Engineer: The target is an archaeal DUF1858 domain-containing protein, possibly just one domain of it. Its site spans helices and a long loop, and the binder is an antibody Fv.

Target: MITKESIIGDVLKKYPDSAEVMFKHGLHCIGCRVSAYESIENGCKVHGMDEKQVDALVKEINKSIRA

Starting design: VH: QVQLVQSGAEVKKPGSSVKVSCKASGGTSNLYYIGWVRQAPGQGLEWVGSVFVLFSYANYARKFQGRVTITADKSSNIAYMELTSLRFEDTAVYYCAREGFERPVPGSRKTYELEYVWGQGTTVTVSS VL: QSALTQPPSASGSPGQSVTISCTGTYNDVGDYNYVSWYQQHAGKVPKLMIFEDNRRASGVPDRFSGSKSGNTASLTVSGLQAEDEADYYCSSIVVKSYLEVFGGGTKLTVL

A model of the two together, with the target as the first chain:
Amino acid sequence: MITKESIIGDVLKKYPDSAEVMFKHGLHCIGCRVSAYESIENGCKVHGMDEKQVDALVKEINKSIRA
Amino acid sequence: QVQLVQSGAEVKKPGSSVKVSCKASGGTSNLYYIGWVRQAPGQGLEWVGSVFVLFSYANYARKFQGRVTITADKSSNIAYMELTSLRFEDTAVYYCAREGFERPVPGSRKTYELEYVWGQGTTVTVSS
Amino acid sequence: QSALTQPPSASGSPGQSVTISCTGTYNDVGDYNYVSWYQQHAGKVPKLMIFEDNRRASGVPDRFSGSKSGNTASLTVSGLQAEDEADYYCSSIVVKSYLEVFGGGTKLTVL
Repeated sequence: MITKESIIGDVLKKYPDSAEVMFKHGLHCIGCRVSAYESIENGCKVHGMDEKQVDALVKEINKSIRA
Repeated sequence: QVQLVQSGAEVKKPGSSVKVSCKASGGTSNLYYIGWVRQAPGQGLEWVGSVFVLFSYANYARKFQGRVTITADKSSNIAYMELTSLRFEDTAVYYCAREGFERPVPGSRKTYELEYVWGQGTTVTVSS
Repeated sequence: QSALTQPPSASGSPGQSVTISCTGTYNDVGDYNYVSWYQQHAGKVPKLMIFEDNRRASGVPDRFSGSKSGNTASLTVSGLQAEDEADYYCSSIVVKSYLEVFGGGTKLTVL
């Protein structure tokens, strides 16, 4: 189960298809040189996303993993 | 092992355009960027732009905005950089570089790592 | 054009440590940027040494280390060896937009 504290690089390594979900939500910085230790929450904050937007992203990622 | 092979050297006149290709082979993932970096003779590295191959999402250095177009064909794993209105100062070696993760083989013990690989470079000479 | 300031040269004797600096403004080097370091031997393609400020790329010896404090990033090469003689470039990547800028480069000479 992915949370807002999950590390973007780890999520992408384990669930590569989540990249599409991240990109759709505006998390365009999913390059390997910038994502290895960045949490989903912190990455989203850098992009100006609020807590509600972060929660929506995490929910959609978890939905895509279960599909 | 991921490898990048770029198109051959080009000699162009001022005012013309050049399109350089970069073919990735040996990888299994579509989660990667192709970046473009140039190096003029005797000079340092200069970032031109990059493309996220899966969605063909490109970013450009401000200096090149309006003159450069970077594209990707994810089905062939080829990225392109087109530079227009060429000037003498555009003479450089143009490198592509790939950064991405490789997918693990199911049921295998594998260590993920950053794959960061450079192409061999494409010399573009702008001469009258 | 360089947005990051590096010394044009650095030198050290075998076995010594050398530190190369990379200084920008807050918008170039800070909390929302990651610094990378590249090594380029004469006539060769560049090689990524350090990413995310202080992470070594695969196969890079642990005598290469990176750090970042304020608006300055540093590459330290300890136990200097003859093969370390090369040009070194820093770059800064804006996490938000994945825009990248390079430093002007530092020629490291091993005496």

Analyst: Every structure and effect on binding here is a computed judgment of a modelled interface, not a measurement. Binder residues carry HC or LC for heavy or light chain, and unprefixed residues are the target's. Numbering is sequential along each chain.

Engineer: Would a mutant with HC F52L in CDR-H2 and HC Y112W in CDR-H3 outcompete the starting design?

Analyst: Yes, it is predicted to, and it becomes the running best. HC Tyr112 rests against Lys13, while the larger tryptophan also reaches Gly9, Ala36 and Tyr37 and hydrogen-bonds to Asp10. HC Leu52 keeps the phenylalanine's contact with Phe23 but loses Ile30. The indole's reach may explain the gain, though the replacements come together.

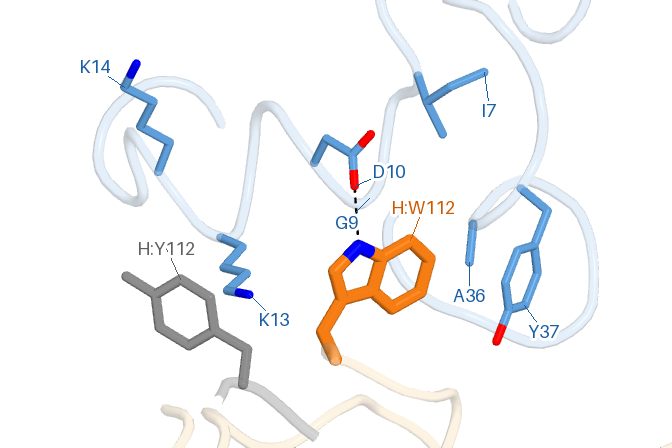
HC Y112W near Asp10, Lys13 and Tyr37, with the old side chain gray, the new one orange and target residues blue. Dashes in these pictures mark polar contacts in a single prediction; a bond that most other predictions lack is treated as absent in the text.

Engineer: Is the mutant with LC Y34M in CDR-L1 and LC E100W in CDR-L3 a better binder than the running best?

Analyst: No, it is predicted to be poorer. LC Tyr34 touches Val34 and Val46 and hydrogen-bonds to Glu38, whereas methionine lies against Arg33 and Tyr37. LC Glu100 forms a salt bridge with Arg33, and the neutral tryptophan finds no lasting contact. Either loss could be responsible.

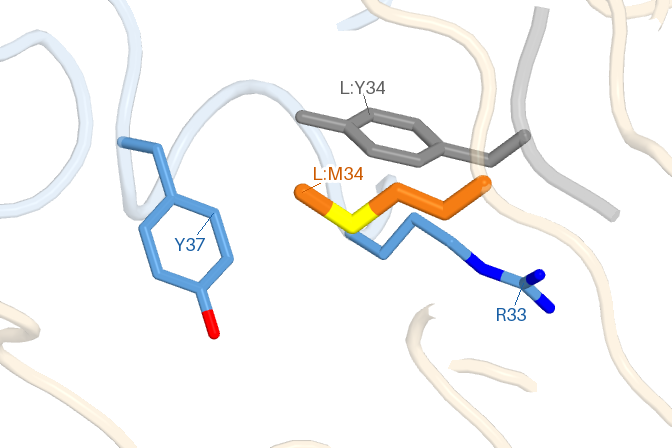
LC Y34M near Arg33 and Tyr37, with the old binder laid onto the new pose.

Engineer: After HC L31H in CDR-H1, how well does the antibody bind?

Analyst: Far less well, by prediction. The leucine sits against Leu12, Ala19 and Ile30, a hydrophobic patch that probably suits a polar imidazole badly. The mutant cannot be placed reliably on the target, so its contacts are unknown.

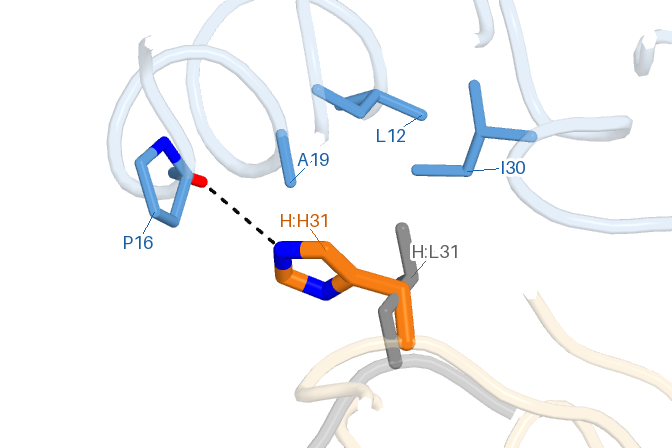
HC L31H beside Leu12, Ala19 and Ile30.

Engineer: Is the LC S97P mutant, in CDR-L3, a poorer binder than the running best?

Analyst: No, it is predicted to be better, and it is carried forward. Neither serine nor proline touches the target consistently. Elsewhere, LC Glu52 shifts its packing from Arg33 to Tyr37. Proline may stiffen the loop in a useful shape, but the contacts do not explain the gain.

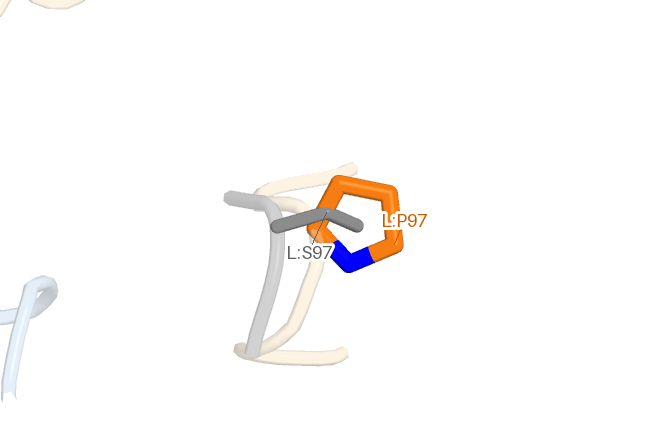
LC S97P, with no target residue close enough to be drawn.

Engineer: Would HC Y33W, in CDR-H1, outcompete the running best?

Analyst: Yes, by a wide predicted margin, so it becomes the running best. Both rings lie against Cys32, but tyrosine hydrogen-bonds to the backbone of His28 and tryptophan to that of Ile30. HC Leu31 also gains contact with Gly31, HC Phe101 with Cys32, and LC Glu52 with Ala36. The indole seems to seat the target's loop more snugly.

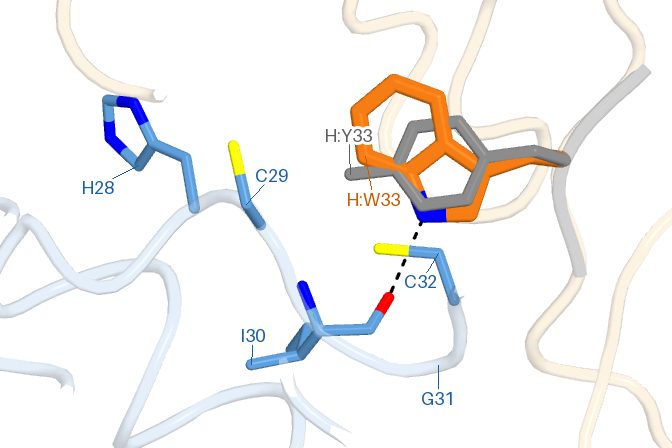
HC Y33W beside the target loop from His28 to Cys32.

Engineer: Does HC Y116T, in CDR-H3, make a better binder?

Analyst: No, a poorer one is expected. The tyrosine lies against Arg33, while the short threonine makes no stable contact. Aromatic faces suit arginine's flat charged group, and new Arg33 contacts from LC Ser36 and LC Ile93 apparently do not compensate.

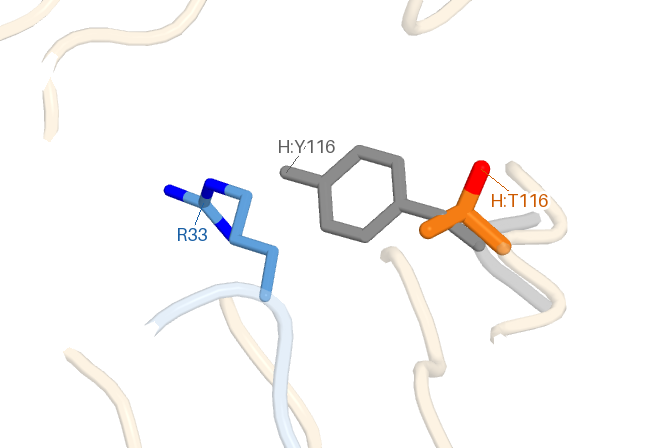
HC Y116T beside Arg33.

Engineer: After HC Y57M in CDR-H2 and LC D31A in CDR-L1, how well does it bind?

Analyst: Predicted binding is far weaker. HC Tyr57 leans on Phe23 and His28 and hydrogen-bonds to the latter, while LC Asp31 only grazes Val46. Losing the ring and hydroxyl looks the likelier cause, but the replacements are not separated, and the mutant has no dependable modelled placement.

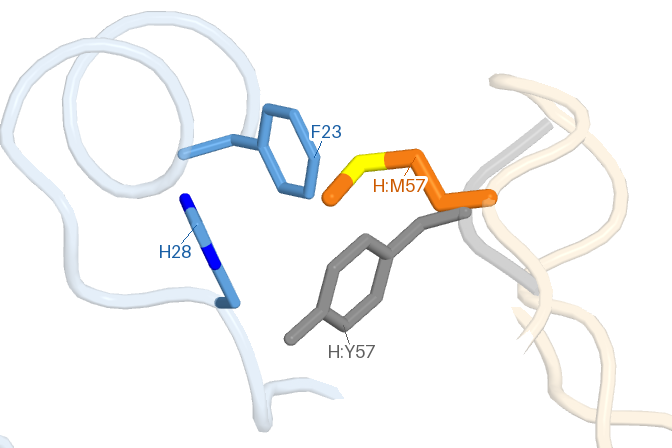
HC Y57M near Phe23 and His28, with the mutant laid onto the earlier design's pose.

Engineer: Is LC K96R, in CDR-L3, a poorer binder than the running best?

Analyst: No, it is predicted to be equivalent, and lysine stays. Arginine keeps the positive charge and the His47 contact, and adds Gly48. Elsewhere, HC Trp33 gains Cys29 while HC Tyr57 loses its hydrogen bond to His28, so the changes may cancel.

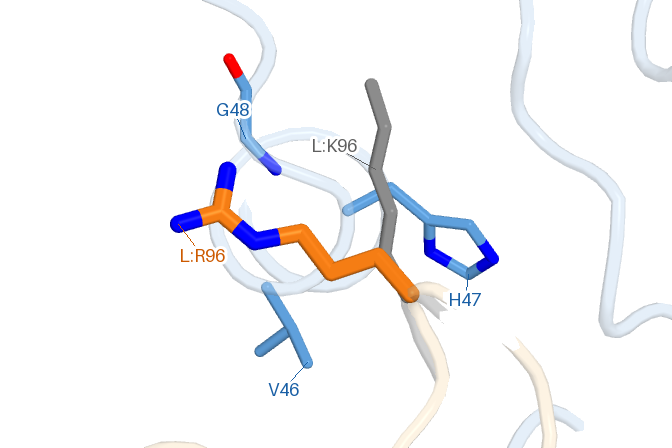
LC K96R near Val46, His47 and Gly48.

Engineer: Would HC W112G, in CDR-H3, outcompete the running best?

Analyst: No, it is expected to lose. Glycine offers a backbone hydrogen bond to Tyr37, but gives up the indole's bond to Asp10 and its packing with Gly9, Lys13, Ala36 and Tyr37. That suggests a large side chain is useful here, though it does not compare tryptophan with the original tyrosine.

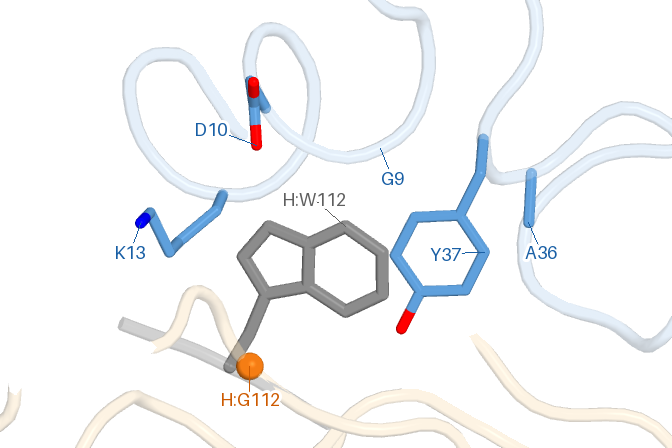
HC W112G near Asp10, Lys13 and Tyr37.

Engineer: Is the mutant with HC L52Q in CDR-H2 and LC S91N in CDR-L3 the better binder?

Analyst: No, it is modelled as poorer. HC Gln52 loses the leucine's contact with Phe23 and only brushes Ile30, and HC Tyr57 loses its hydrogen bond to His28. LC Asn91, like the serine, hardly meets Arg33. A polar amide may suit the Phe23 patch poorly, but either replacement could contribute.

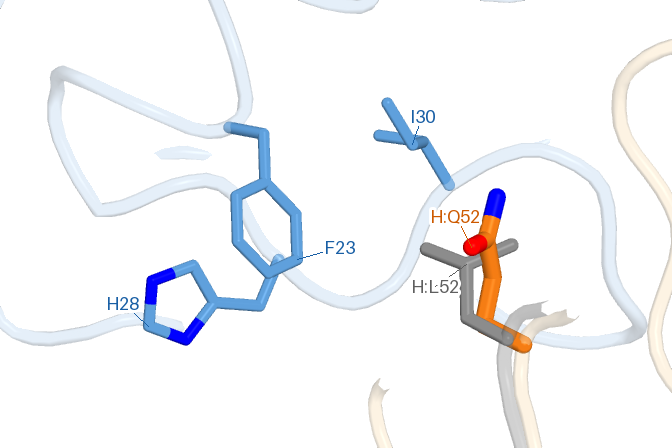
HC L52Q near Phe23, His28 and Ile30.

Engineer: After LC S91Y alone, how well does it bind?

Analyst: Much less well, the predictions say. Both side chains only skim Arg33, yet HC Phe101 loses Cys32, LC Tyr34 loses Val46, and LC Glu52 loses its hydrogen bond to the Ser35 backbone. The bulky ring may disturb its neighbours, since its own target contact does not explain the drop.

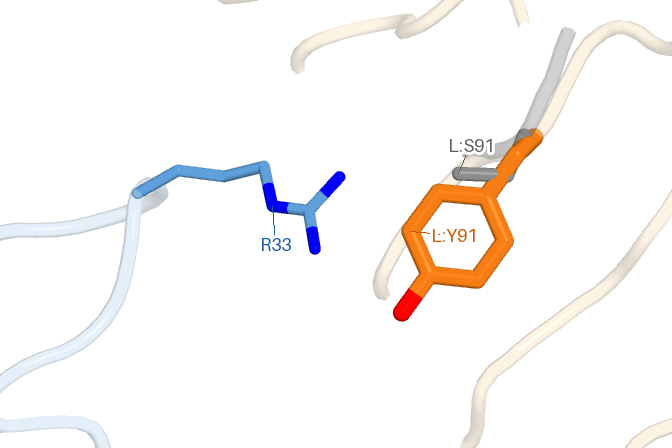
LC S91Y beside Arg33.

Engineer: Is the mutant with HC E99H in CDR-H3 and LC Y34R in CDR-L1 a poorer binder?

Analyst: Yes, it is predicted to be poorer. HC Glu99 forms a salt bridge with Arg33 and hydrogen-bonds to its backbone. Histidine still hydrogen-bonds to Arg33 but loses the charge pairing. LC Arg34 keeps Val34 and trades tyrosine's hydrogen bond to Glu38 for a salt bridge, but loses Val46. The new ion pair apparently cannot offset the combined losses.

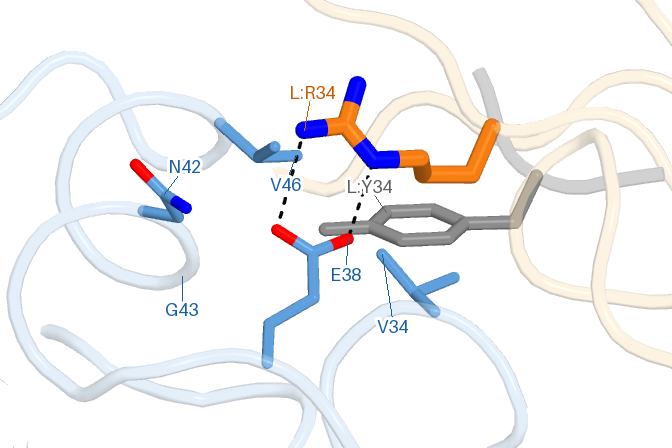
LC Y34R near Val34, Glu38 and Val46.

Engineer: Would HC F55L in CDR-H2, together with LC Y34F, outcompete the running best?

Analyst: No, it is predicted to lose heavily. HC Phe55 covers Ala19, Glu20 and Phe23 along a helix, while leucine reaches only Phe23. LC Phe34 keeps Val34 and Val46 but has no hydroxyl to bond to Glu38. Both replacements look conservative, yet each removes contacts, and their shares of the drop are unknown.

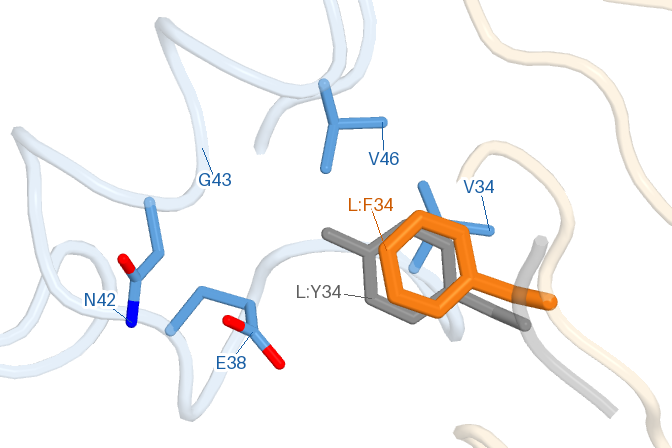
LC Y34F near Val34, Glu38 and Val46.

Engineer: Is LC E52Y, in CDR-L2, a better binder than the running best?

Analyst: No, they are predicted to be on par, so glutamate stays. It hydrogen-bonds to the backbone of Ser35, Ala36 and Tyr37, but sits near the similarly charged Glu38. Tyrosine gives up those bonds, still touches Val34 and Tyr37, and hydrogen-bonds to Glu38. Relief of the repulsion may balance the loss.

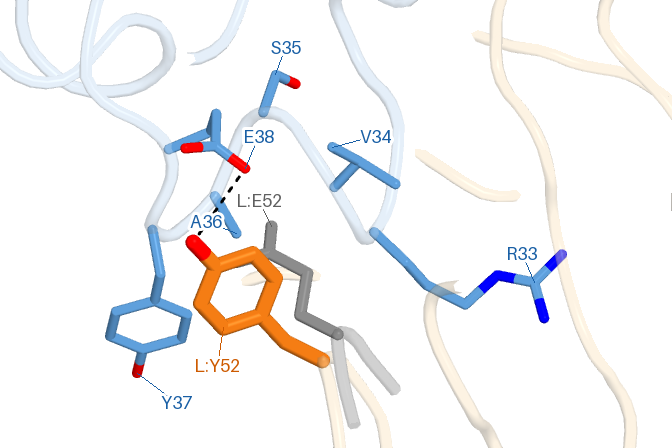
LC E52Y beside the target stretch from Arg33 to Glu38.

Engineer: After HC F101D in CDR-H3 and LC V95I in CDR-L3, how well does it bind?

Analyst: It is expected to bind far less well. HC Phe101 nestles among Gly9, Leu12, Gly31, Cys32 and Ala36, where aspartate holds no lasting contact, and HC Trp112 loses Gly9 and Asp10. LC Ile95 keeps Val34 and Val46, drops Cys29, and meets His47 through a backbone hydrogen bond instead of packing. Swapping a ring for a charge at a nonpolar patch is the likelier cause, though it is not isolated.

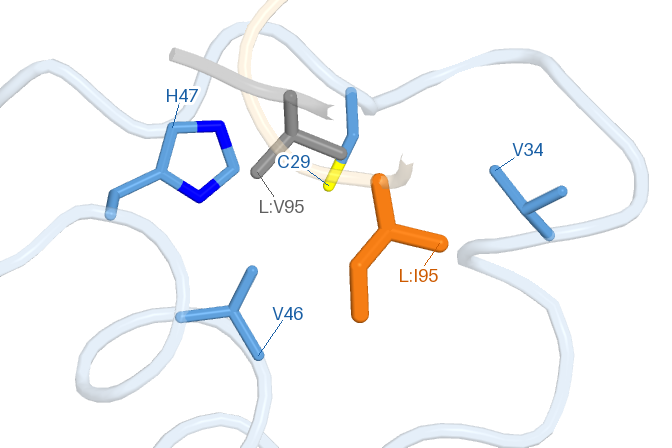
LC V95I near Cys29, Val34, Val46 and His47.

Engineer: Is LC F51Y, in the framework, a poorer binder than the running best?

Analyst: No, it is modelled as equivalent, and phenylalanine stays. Either ring rests against Arg33 and Tyr37. The added hydroxyl makes no hydrogen bond to the target, which may be why it matters little.

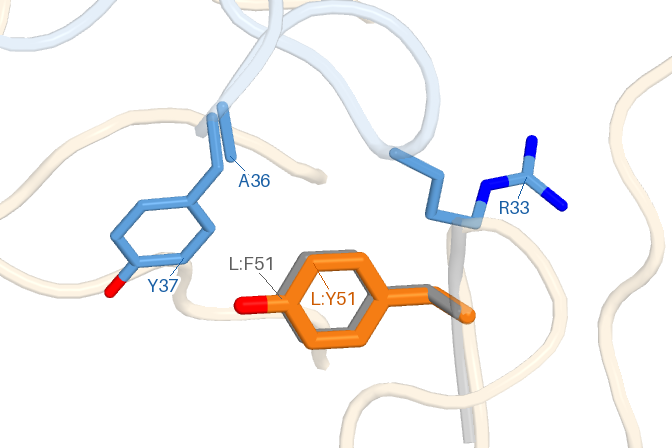
LC F51Y near Arg33, Ala36 and Tyr37.

Engineer: Would LC E52R, in CDR-L2, outcompete the running best?

Analyst: Plausibly not; the predictions have them evenly matched, so glutamate stays. Arginine gives up glutamate's hydrogen bonds to the target backbone, makes its own at Val34, and forms a salt bridge with Glu38. However, LC Tyr34 loses packing with Glu38, HC Leu114 with Cys32, and LC Leu48 with Arg33. As with tyrosine here, gains and losses seem to balance.

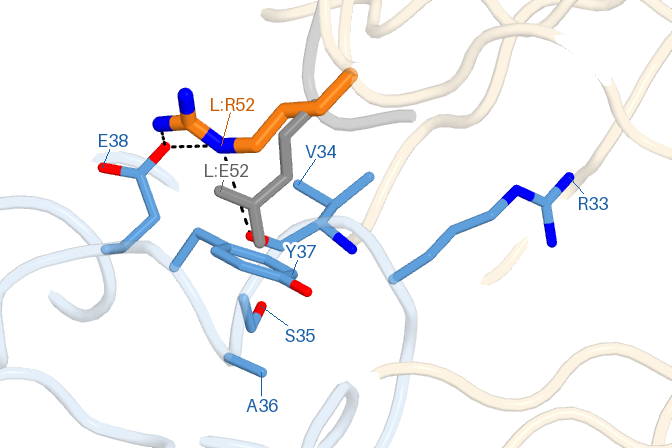
LC E52R beside the target stretch from Arg33 to Glu38.

Engineer: Which design is best overall?

Analyst: The one carrying HC Y33W, HC F52L, HC Y112W and LC S97P. It is predicted to bind far better than the start, with a confidently modelled interface.

Final design: VH: QVQLVQSGAEVKKPGSSVKVSCKASGGTSNLYWIGWVRQAPGQGLEWVGSVLVLFSYANYARKFQGRVTITADKSSNIAYMELTSLRFEDTAVYYCAREGFERPVPGSRKTWELEYVWGQGTTVTVSS VL: QSALTQPPSASGSPGQSVTISCTGTYNDVGDYNYVSWYQQHAGKVPKLMIFEDNRRASGVPDRFSGSKSGNTASLTVSGLQAEDEADYYCSSIVVKPYLEVFGGGTKLTVL

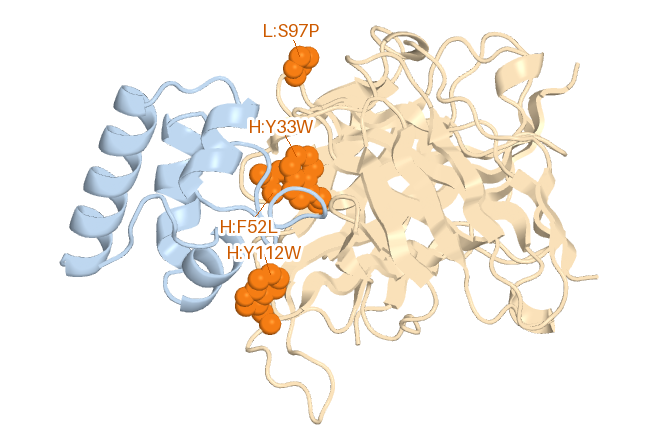
The whole final complex, with the target pale blue, the binder pale orange and side chains that differ from the start as orange spheres.

Engineer: What does this target want from a binder?

Analyst: The predictions favor enclosing its loop around Cys32 and Arg33. The acids HC Glu99 and LC Glu100 pair with Arg33, the ring of HC Tyr116 lies against it, and HC Trp33 covers Cys32 while bonding to the Ile30 backbone. Beside the loop, they favor hydrophobic side chains at HC Leu31, HC Leu52, HC Phe55 and HC Phe101, and rings that also hydrogen-bond at HC Tyr57, HC Trp112 and LC Tyr34. LC Pro97 seems to help indirectly. Support is clearest at HC positions 31, 33, 112 and 116 and LC position 97, where replacements come singly.

They disfavor polar or charged groups on the hydrophobic patches, smaller substitutes for contacting rings, loss of the acids around Arg33, and a bulky ring at LC position 91. LC positions 51, 52 and 96 tolerate the replacements tried, with no predicted gain in binding.